Engineer: The target is an anti-sigma factor antagonist from Flammeovirga, or possibly one domain of it. The site is mostly helical, with hydrophobic side chains among charged and polar ones.

The target sequence is: MEYKIENIDNVTVINVTGFLDANTSSILDEKIHILITKEGHTKVILNLKDVTYMSSSRLRIFLSASKEMQNVDGKFVVCNANDTIKDIVKMSGFDMIVELKDTLEDSLEIVK

The starting minibinder is: MSREEKERLVDELIEVLEELGVPDEIYERIEKHLESIAEEYGEEGKELLEIWKRKLKERKAQQ

Predicted structure:
């Protein structure tokens, strides 16, 4: 798993590539936590376009980031999730807490 | 998904809702959402709804 951070119009975009398993997801979770709670980023998009695998046990990252952002009245959005991830987020009810968009463009629209 | 994975997902959602301190109305809205999901996703959705109801009942009994 690799990630690259870019800033687009005061929005922090985390572009994730590869596999999100137990080890790599903890690294990403810690980075998101720091961005929101230590560095004061209030508009964060997690872009999963190049994620090839993510286990359902790692979806907690979405809830944690959404919770932390709600506590500071910011916006956290996940985009480009594959169909399996989208189905699990909907079936579990996570979509009541987690904002999910199809594309990066849609995500940029709602956070600006 | 295994039954174990479904139980973990429901536990994680409830834990976040408790940490956020959401009102009872939000729990009711989520349950109605899961009822709609049970109609759409068949047995997987029905099992997740059942787990949700059971875990909420268990957590209220511990309070």
């Amino acid at each position: 798993m690799e990630y690259k951070i870019e800033n687009i119009d005061n929005v922090t975009v985390i572009n994730v590539t590869g596999f999100l398993d137990a080890n790599t997801s903890s690294i990403l979770d810690e980075k998101i936590h720091i961005l929101i709670t230590k560095e004061g980023h209030t508009k964060v998009i997690l872009n999963l376009k190049d994620v090839t695998y993510m286990s359902s046990s790692r979806l907690r990252i979405f809830l944690s980031a959404s919770k932390e952002m709600q506590n500071v009245d910011g916006k956290f959005v996940v985009c480009n999730a594959n169909d399996t991830i989208k189905d699990i987020v909907k079936m579990s009810g996570f979509d009541m807490i987690v904002e999910l968009k199809d594309t990066l463009e849609d995500s940029l629209e709602i956070v600006k | 998904m295994s039954r174990e994975e479904k139980e973990r997902l429901v536990d994680e959602l409830i834990e976040v809702l408790e940490e956020l301190g959401v009102p009872d109305e939000i729990y009711e809205r989520i349950e109605k959402h899961l009822e709609s999901i049970a109609e759409e996703y068949g047995e997987e959705g029905k099992e997740l709804l059942e787990i949700w109801k059971r875990k909420l009942k268990e957590r209220k009994a511990q309070q």

Analyst: The structures and outcomes here are computed rather than measured, so read every effect on binding as a prediction. Each variant is built on and compared with the baseline, the best design so far.

Engineer: What does I30Y do in the binder's second helix?

Analyst: It comes out far behind in the prediction. Ile30 rests against target Met96, and tyrosine adds target Ile97. Elsewhere, binder Glu15 loses its salt bridge to target Arg60, and binder Met1 shifts from target Ile88 to Ser56. The larger ring may disturb how the binder sits.

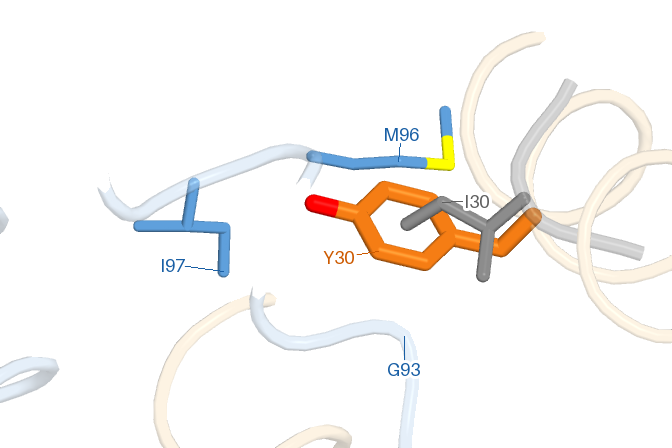
I30Y is shown near target Met96 and Ile97, with the old side chain gray, the new one orange and target residues blue. These views use one predicted model apiece and draw its polar contacts as dashes; the text counts only contacts that most of the models share.

Engineer: How about E12L+Y41A, in the first and second helices?

Analyst: The pair is predicted to diminish binding greatly. Binder Glu12 lies against target Arg60, while Tyr41 hydrogen-bonds to target Asp87 and touches Met91. The variant has no reliable modeled placement, and the two effects cannot be separated.

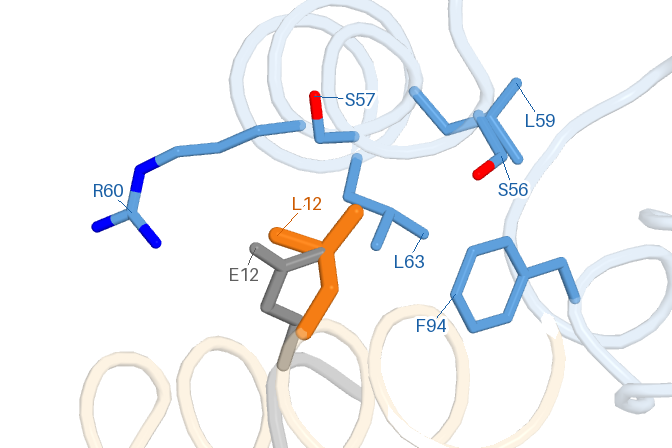
E12L is shown near target Arg60, Leu63 and Phe94.

Engineer: And E15D+E19W, both in the first helix?

Analyst: That variant falls far behind in the prediction. The glutamates form salt bridges with target Arg60 and Lys67. The shorter Asp15 makes no lasting contact, and Trp19 lies against target Lys67 and Asn71 without a charge. Losing both bridges is a plausible cause.

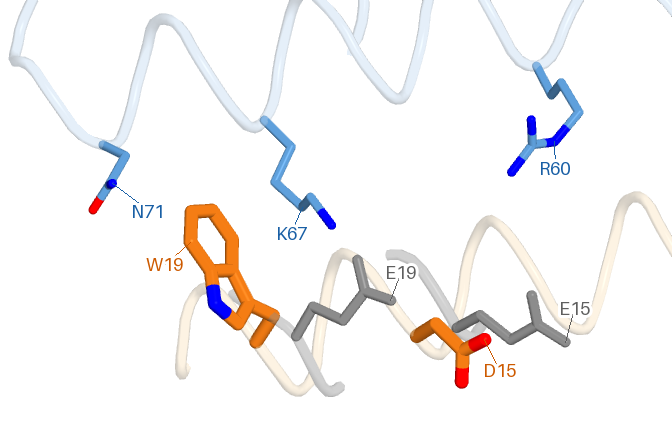
E15D+E19W is shown with target Arg60, Lys67 and Asn71.

Engineer: What happens with Y41L alone?

Analyst: Predicted binding diminishes sharply, and the binder's position becomes uncertain. Leucine offers neither tyrosine's hydrogen bond to target Asp87 nor its broad ring against Met91, which suggests that being hydrophobic is not enough here.

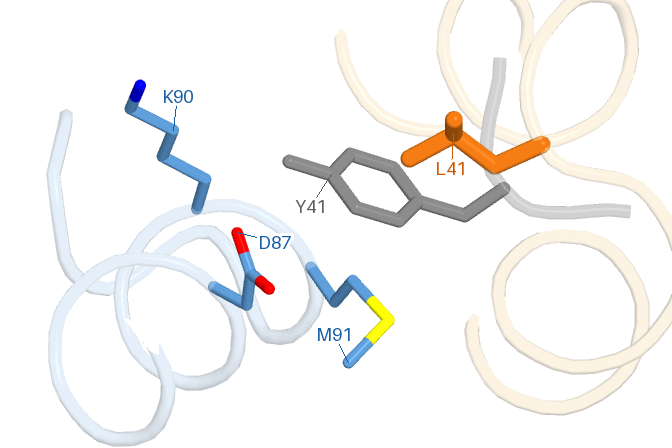
The Y41L variant is laid onto the earlier design's pose, beside target Asp87, Lys90 and Met91.

Engineer: What about H33N, in the second helix?

Analyst: In the prediction it comes out far behind. His33 hydrogen-bonds to target Asp95 and leans on Met96. Asparagine bonds instead to the backbone of target Lys90 and Met91, and the binder sits differently, so histidine may help set its orientation.

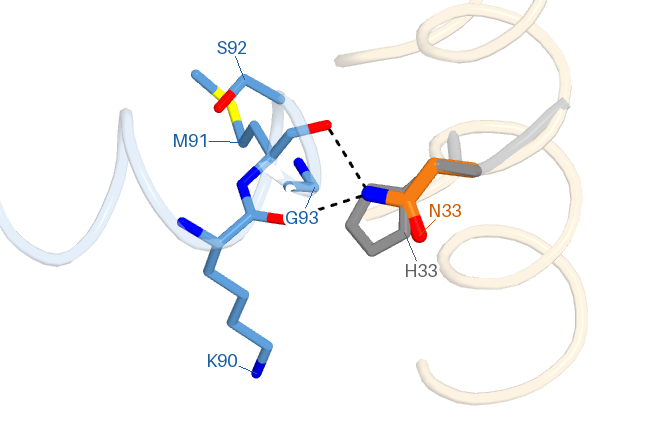
H33N is shown near target Lys90 and Met91, with the old binder laid onto the new pose.

Engineer: How does E12D fare?

Analyst: It is predicted to boost binding and becomes the baseline. Glu12 only touches target Arg60, whereas Asp12 also forms a salt bridge with it. The shorter side chain probably positions the same negative charge better.

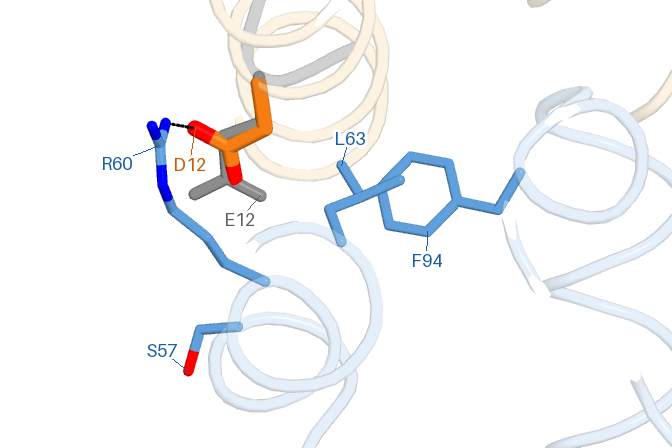
E12D is shown near target Ser57, Arg60 and Leu63.

Engineer: And L48F, in the third helix?

Analyst: This comes out ahead in the prediction and joins E12D in the baseline. Leu48 touches target Met91, and phenylalanine reaches Ser92 as well, though binder Leu9 gives up that serine. The ring seems to fill this space more fully.

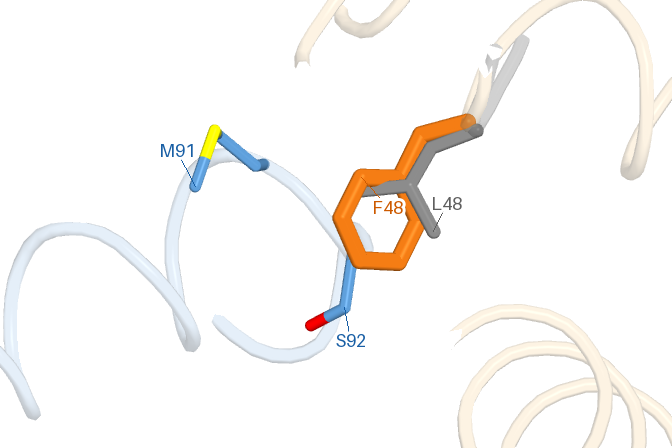
L48F is shown beside target Met91 and Ser92.

Engineer: What does E5T+I37A do?

Analyst: Together they boost predicted binding, and both carry forward. In the first helix, Glu5's hydrogen bond to target Ser56 gives way to Thr5 resting on Ser57. In the second, Ala37 only grazes target Lys90 and Met91, where isoleucine is in close contact. Binder Leu34 now meets target Ser92, and binder Tyr41 meets target Lys90. A smaller residue may let the helix settle closer, but neither replacement can be credited alone.

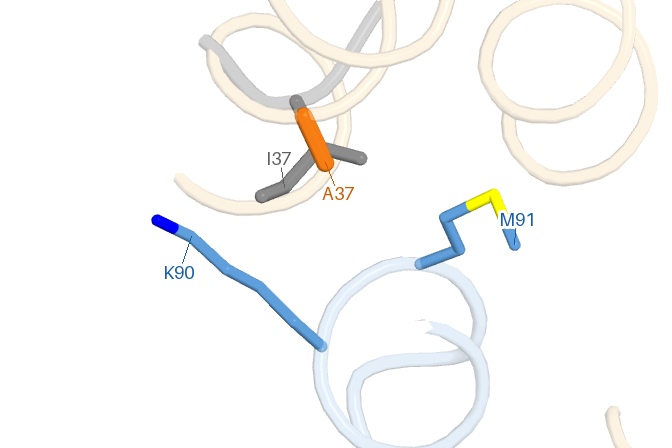
I37A is shown beside target Lys90 and Met91.

Engineer: What about L9F, in the first helix?

Analyst: It comes out behind in the prediction. Leu9 touches target Phe94, and phenylalanine adds target Ser56, Ser57, Leu59, Ile88 and Ser92. However, binder Thr5 loses target Ser57, and binder Leu13 loses target Leu63. The ring may gain its contacts by pushing its neighbors away.

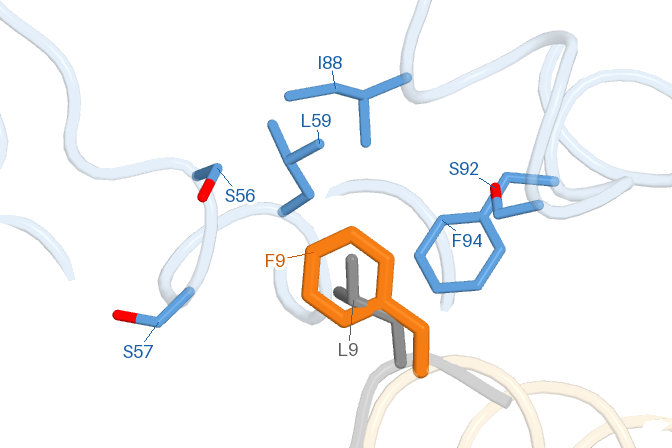
L9F is shown among target Ser56, Ser57, Leu59, Ile88, Ser92 and Phe94.

Engineer: And L20M, near that helix's end?

Analyst: Predicted binding is about unchanged, so the baseline keeps leucine. Both side chains touch target Lys67, but methionine trades target Gln70 for Ile97, and binder Glu19 sits less snugly against that lysine. The position appears to accept either hydrophobic chain.

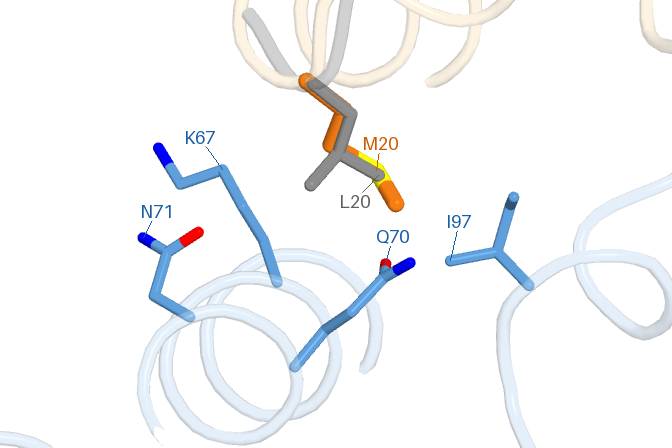
L20M is shown near target Lys67, Gln70 and Ile97.

Engineer: How does V16E do, one turn earlier?

Analyst: It is predicted to diminish binding. Like valine, glutamate touches target Leu63 and Lys67, but it forms no salt bridge, and binder Leu13 loses target Leu63. An unpaired charge beside a hydrophobic surface is probably costly.

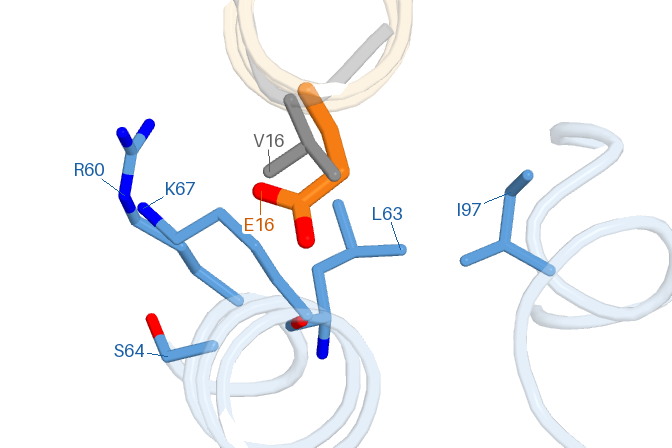
V16E is shown near target Leu63, Lys67 and Ile97.

Engineer: What about L13K, on the same helix face?

Analyst: The prediction puts it far behind. Leu13 nestles against target Leu63, Gly93 and Phe94. Lysine keeps Phe94, reaches target Ile97 and hydrogen-bonds to the backbone of target Ser92. That bond likely cannot repay the cost of moving a charge from water into this hydrophobic patch.

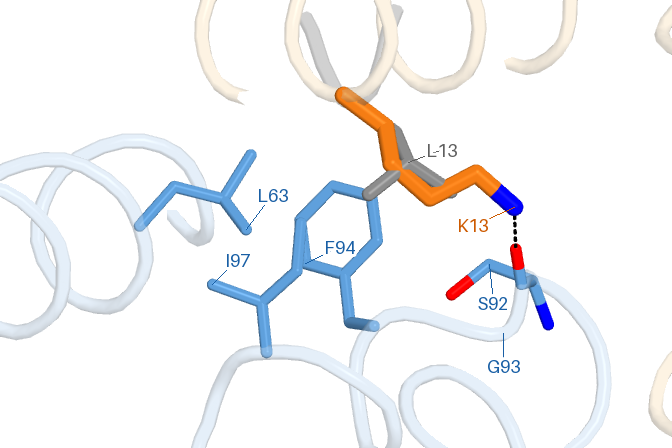
L13K is shown among target Leu63, Ser92, Gly93, Phe94 and Ile97.

Engineer: And L34W, in the second helix?

Analyst: This replacement greatly diminishes predicted binding. Tryptophan keeps leucine's contact with target Ser92 and adds Gly93. Meanwhile, binder Tyr41 loses its hydrogen bond to target Asp87 and its contact with Lys90, and binder Leu13 loses target Leu63. The bulky ring may wedge the surfaces apart.

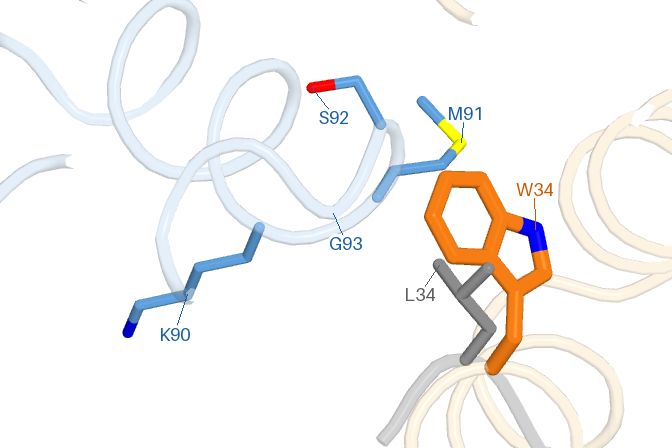
L34W is shown near target Lys90, Met91, Ser92 and Gly93.

Engineer: What does H33L do?

Analyst: It lands far behind in the prediction, with no dependable placement on the target. In this baseline, His33 hydrogen-bonds to target Asp95 and the Lys90 backbone while touching Met96. Leucine's side chain cannot hydrogen-bond. Since polar asparagine also falls behind, histidine's shape and polarity probably both matter.

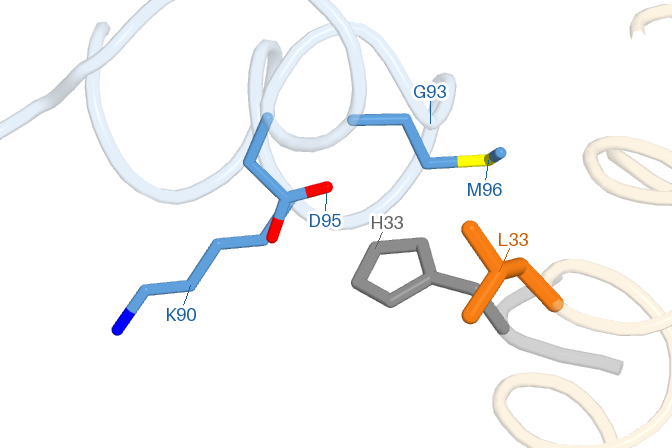
H33L is shown near target Lys90, Asp95 and Met96.

Engineer: How about D12K+A37E?

Analyst: The pair is predicted to diminish binding severely, and the bound arrangement is unresolved. Lys12 would swap a salt bridge with target Arg60 for repulsion, while Glu37 adds bulk and charge where alanine skims target Lys90 and Met91. Either or both could be responsible.

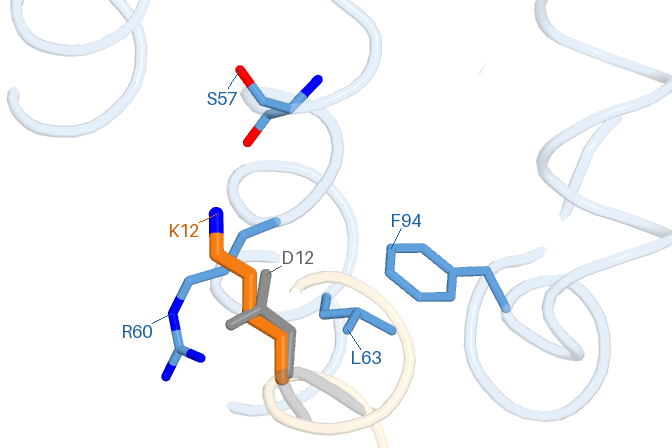
D12K is shown near target Arg60 and Leu63, with the variant laid onto the earlier design's pose.

Engineer: And V16Y+L20M?

Analyst: It comes out roughly level in the prediction, and the baseline stays. Tyr16 keeps valine's contacts with target Leu63 and Lys67 and adds Ile97, while Met20 touches target Lys67 and Gln70 as leucine does. Binder Thr5 gains target Ser56, but binder Leu13 and Leu17 lose target Leu63 and Ile97, respectively, and binder Glu15 loses its salt bridge. The gains and losses may cancel.

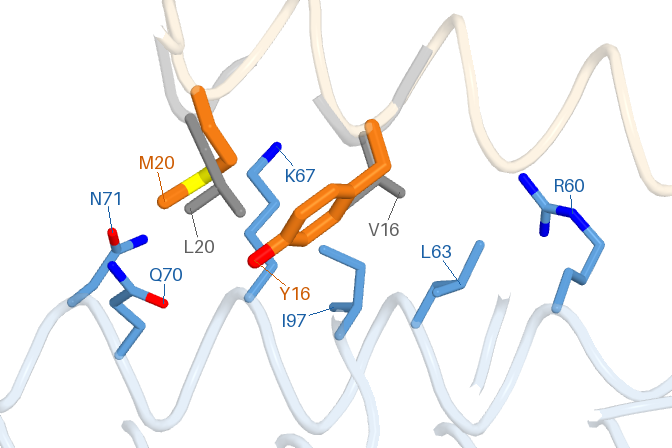
V16Y+L20M is shown near target Leu63, Lys67, Gln70 and Ile97.

Engineer: Which design is best overall?

Analyst: The one carrying E5T+E12D+I37A+L48F, which comes out far ahead of the start in the prediction and has a confidently modeled interface.

Its sequence is: MSRETKERLVDDLIEVLEELGVPDEIYERIEKHLESAAEEYGEEGKEFLEIWKRKLKERKAQQ

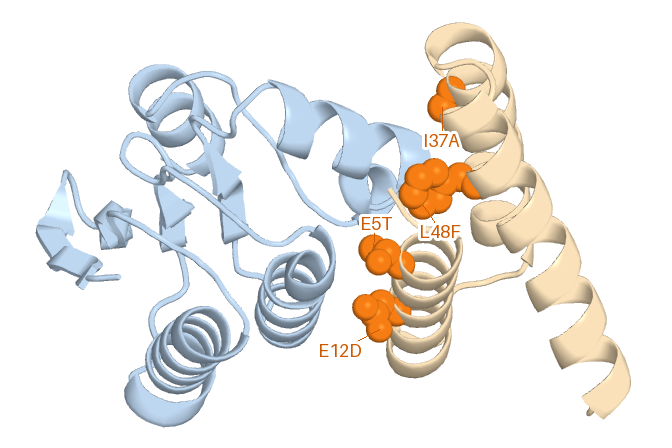
The whole final complex is shown with the target pale blue, the binder pale orange and the side chains that differ from the start as orange spheres.

Engineer: So what does this target want from a binder?

Analyst: On the binder's first helix, the predictions favor Leu9 and Leu13 against target Phe94, with uncharged, largely hydrophobic residues at the more tolerant positions 16 and 20. Acidic residues flank them: Asp12 and Glu15 pair with target Arg60, and Glu19 with target Lys67.

On the other helices, they favor His33 and Tyr41, rings that hydrogen-bond to target Asp95 and Asp87, and Phe48 over target Met91 and Ser92. Small Ala37 is favored in combination with Thr5.

They argue against charge at binder positions 13 and 16, large rings at 9, 30 and 34, and giving up the salt bridges or those hydrogen-bonding rings. Extra contacts alone do not ensure better predicted binding, so judge a replacement by what happens to its neighbors too.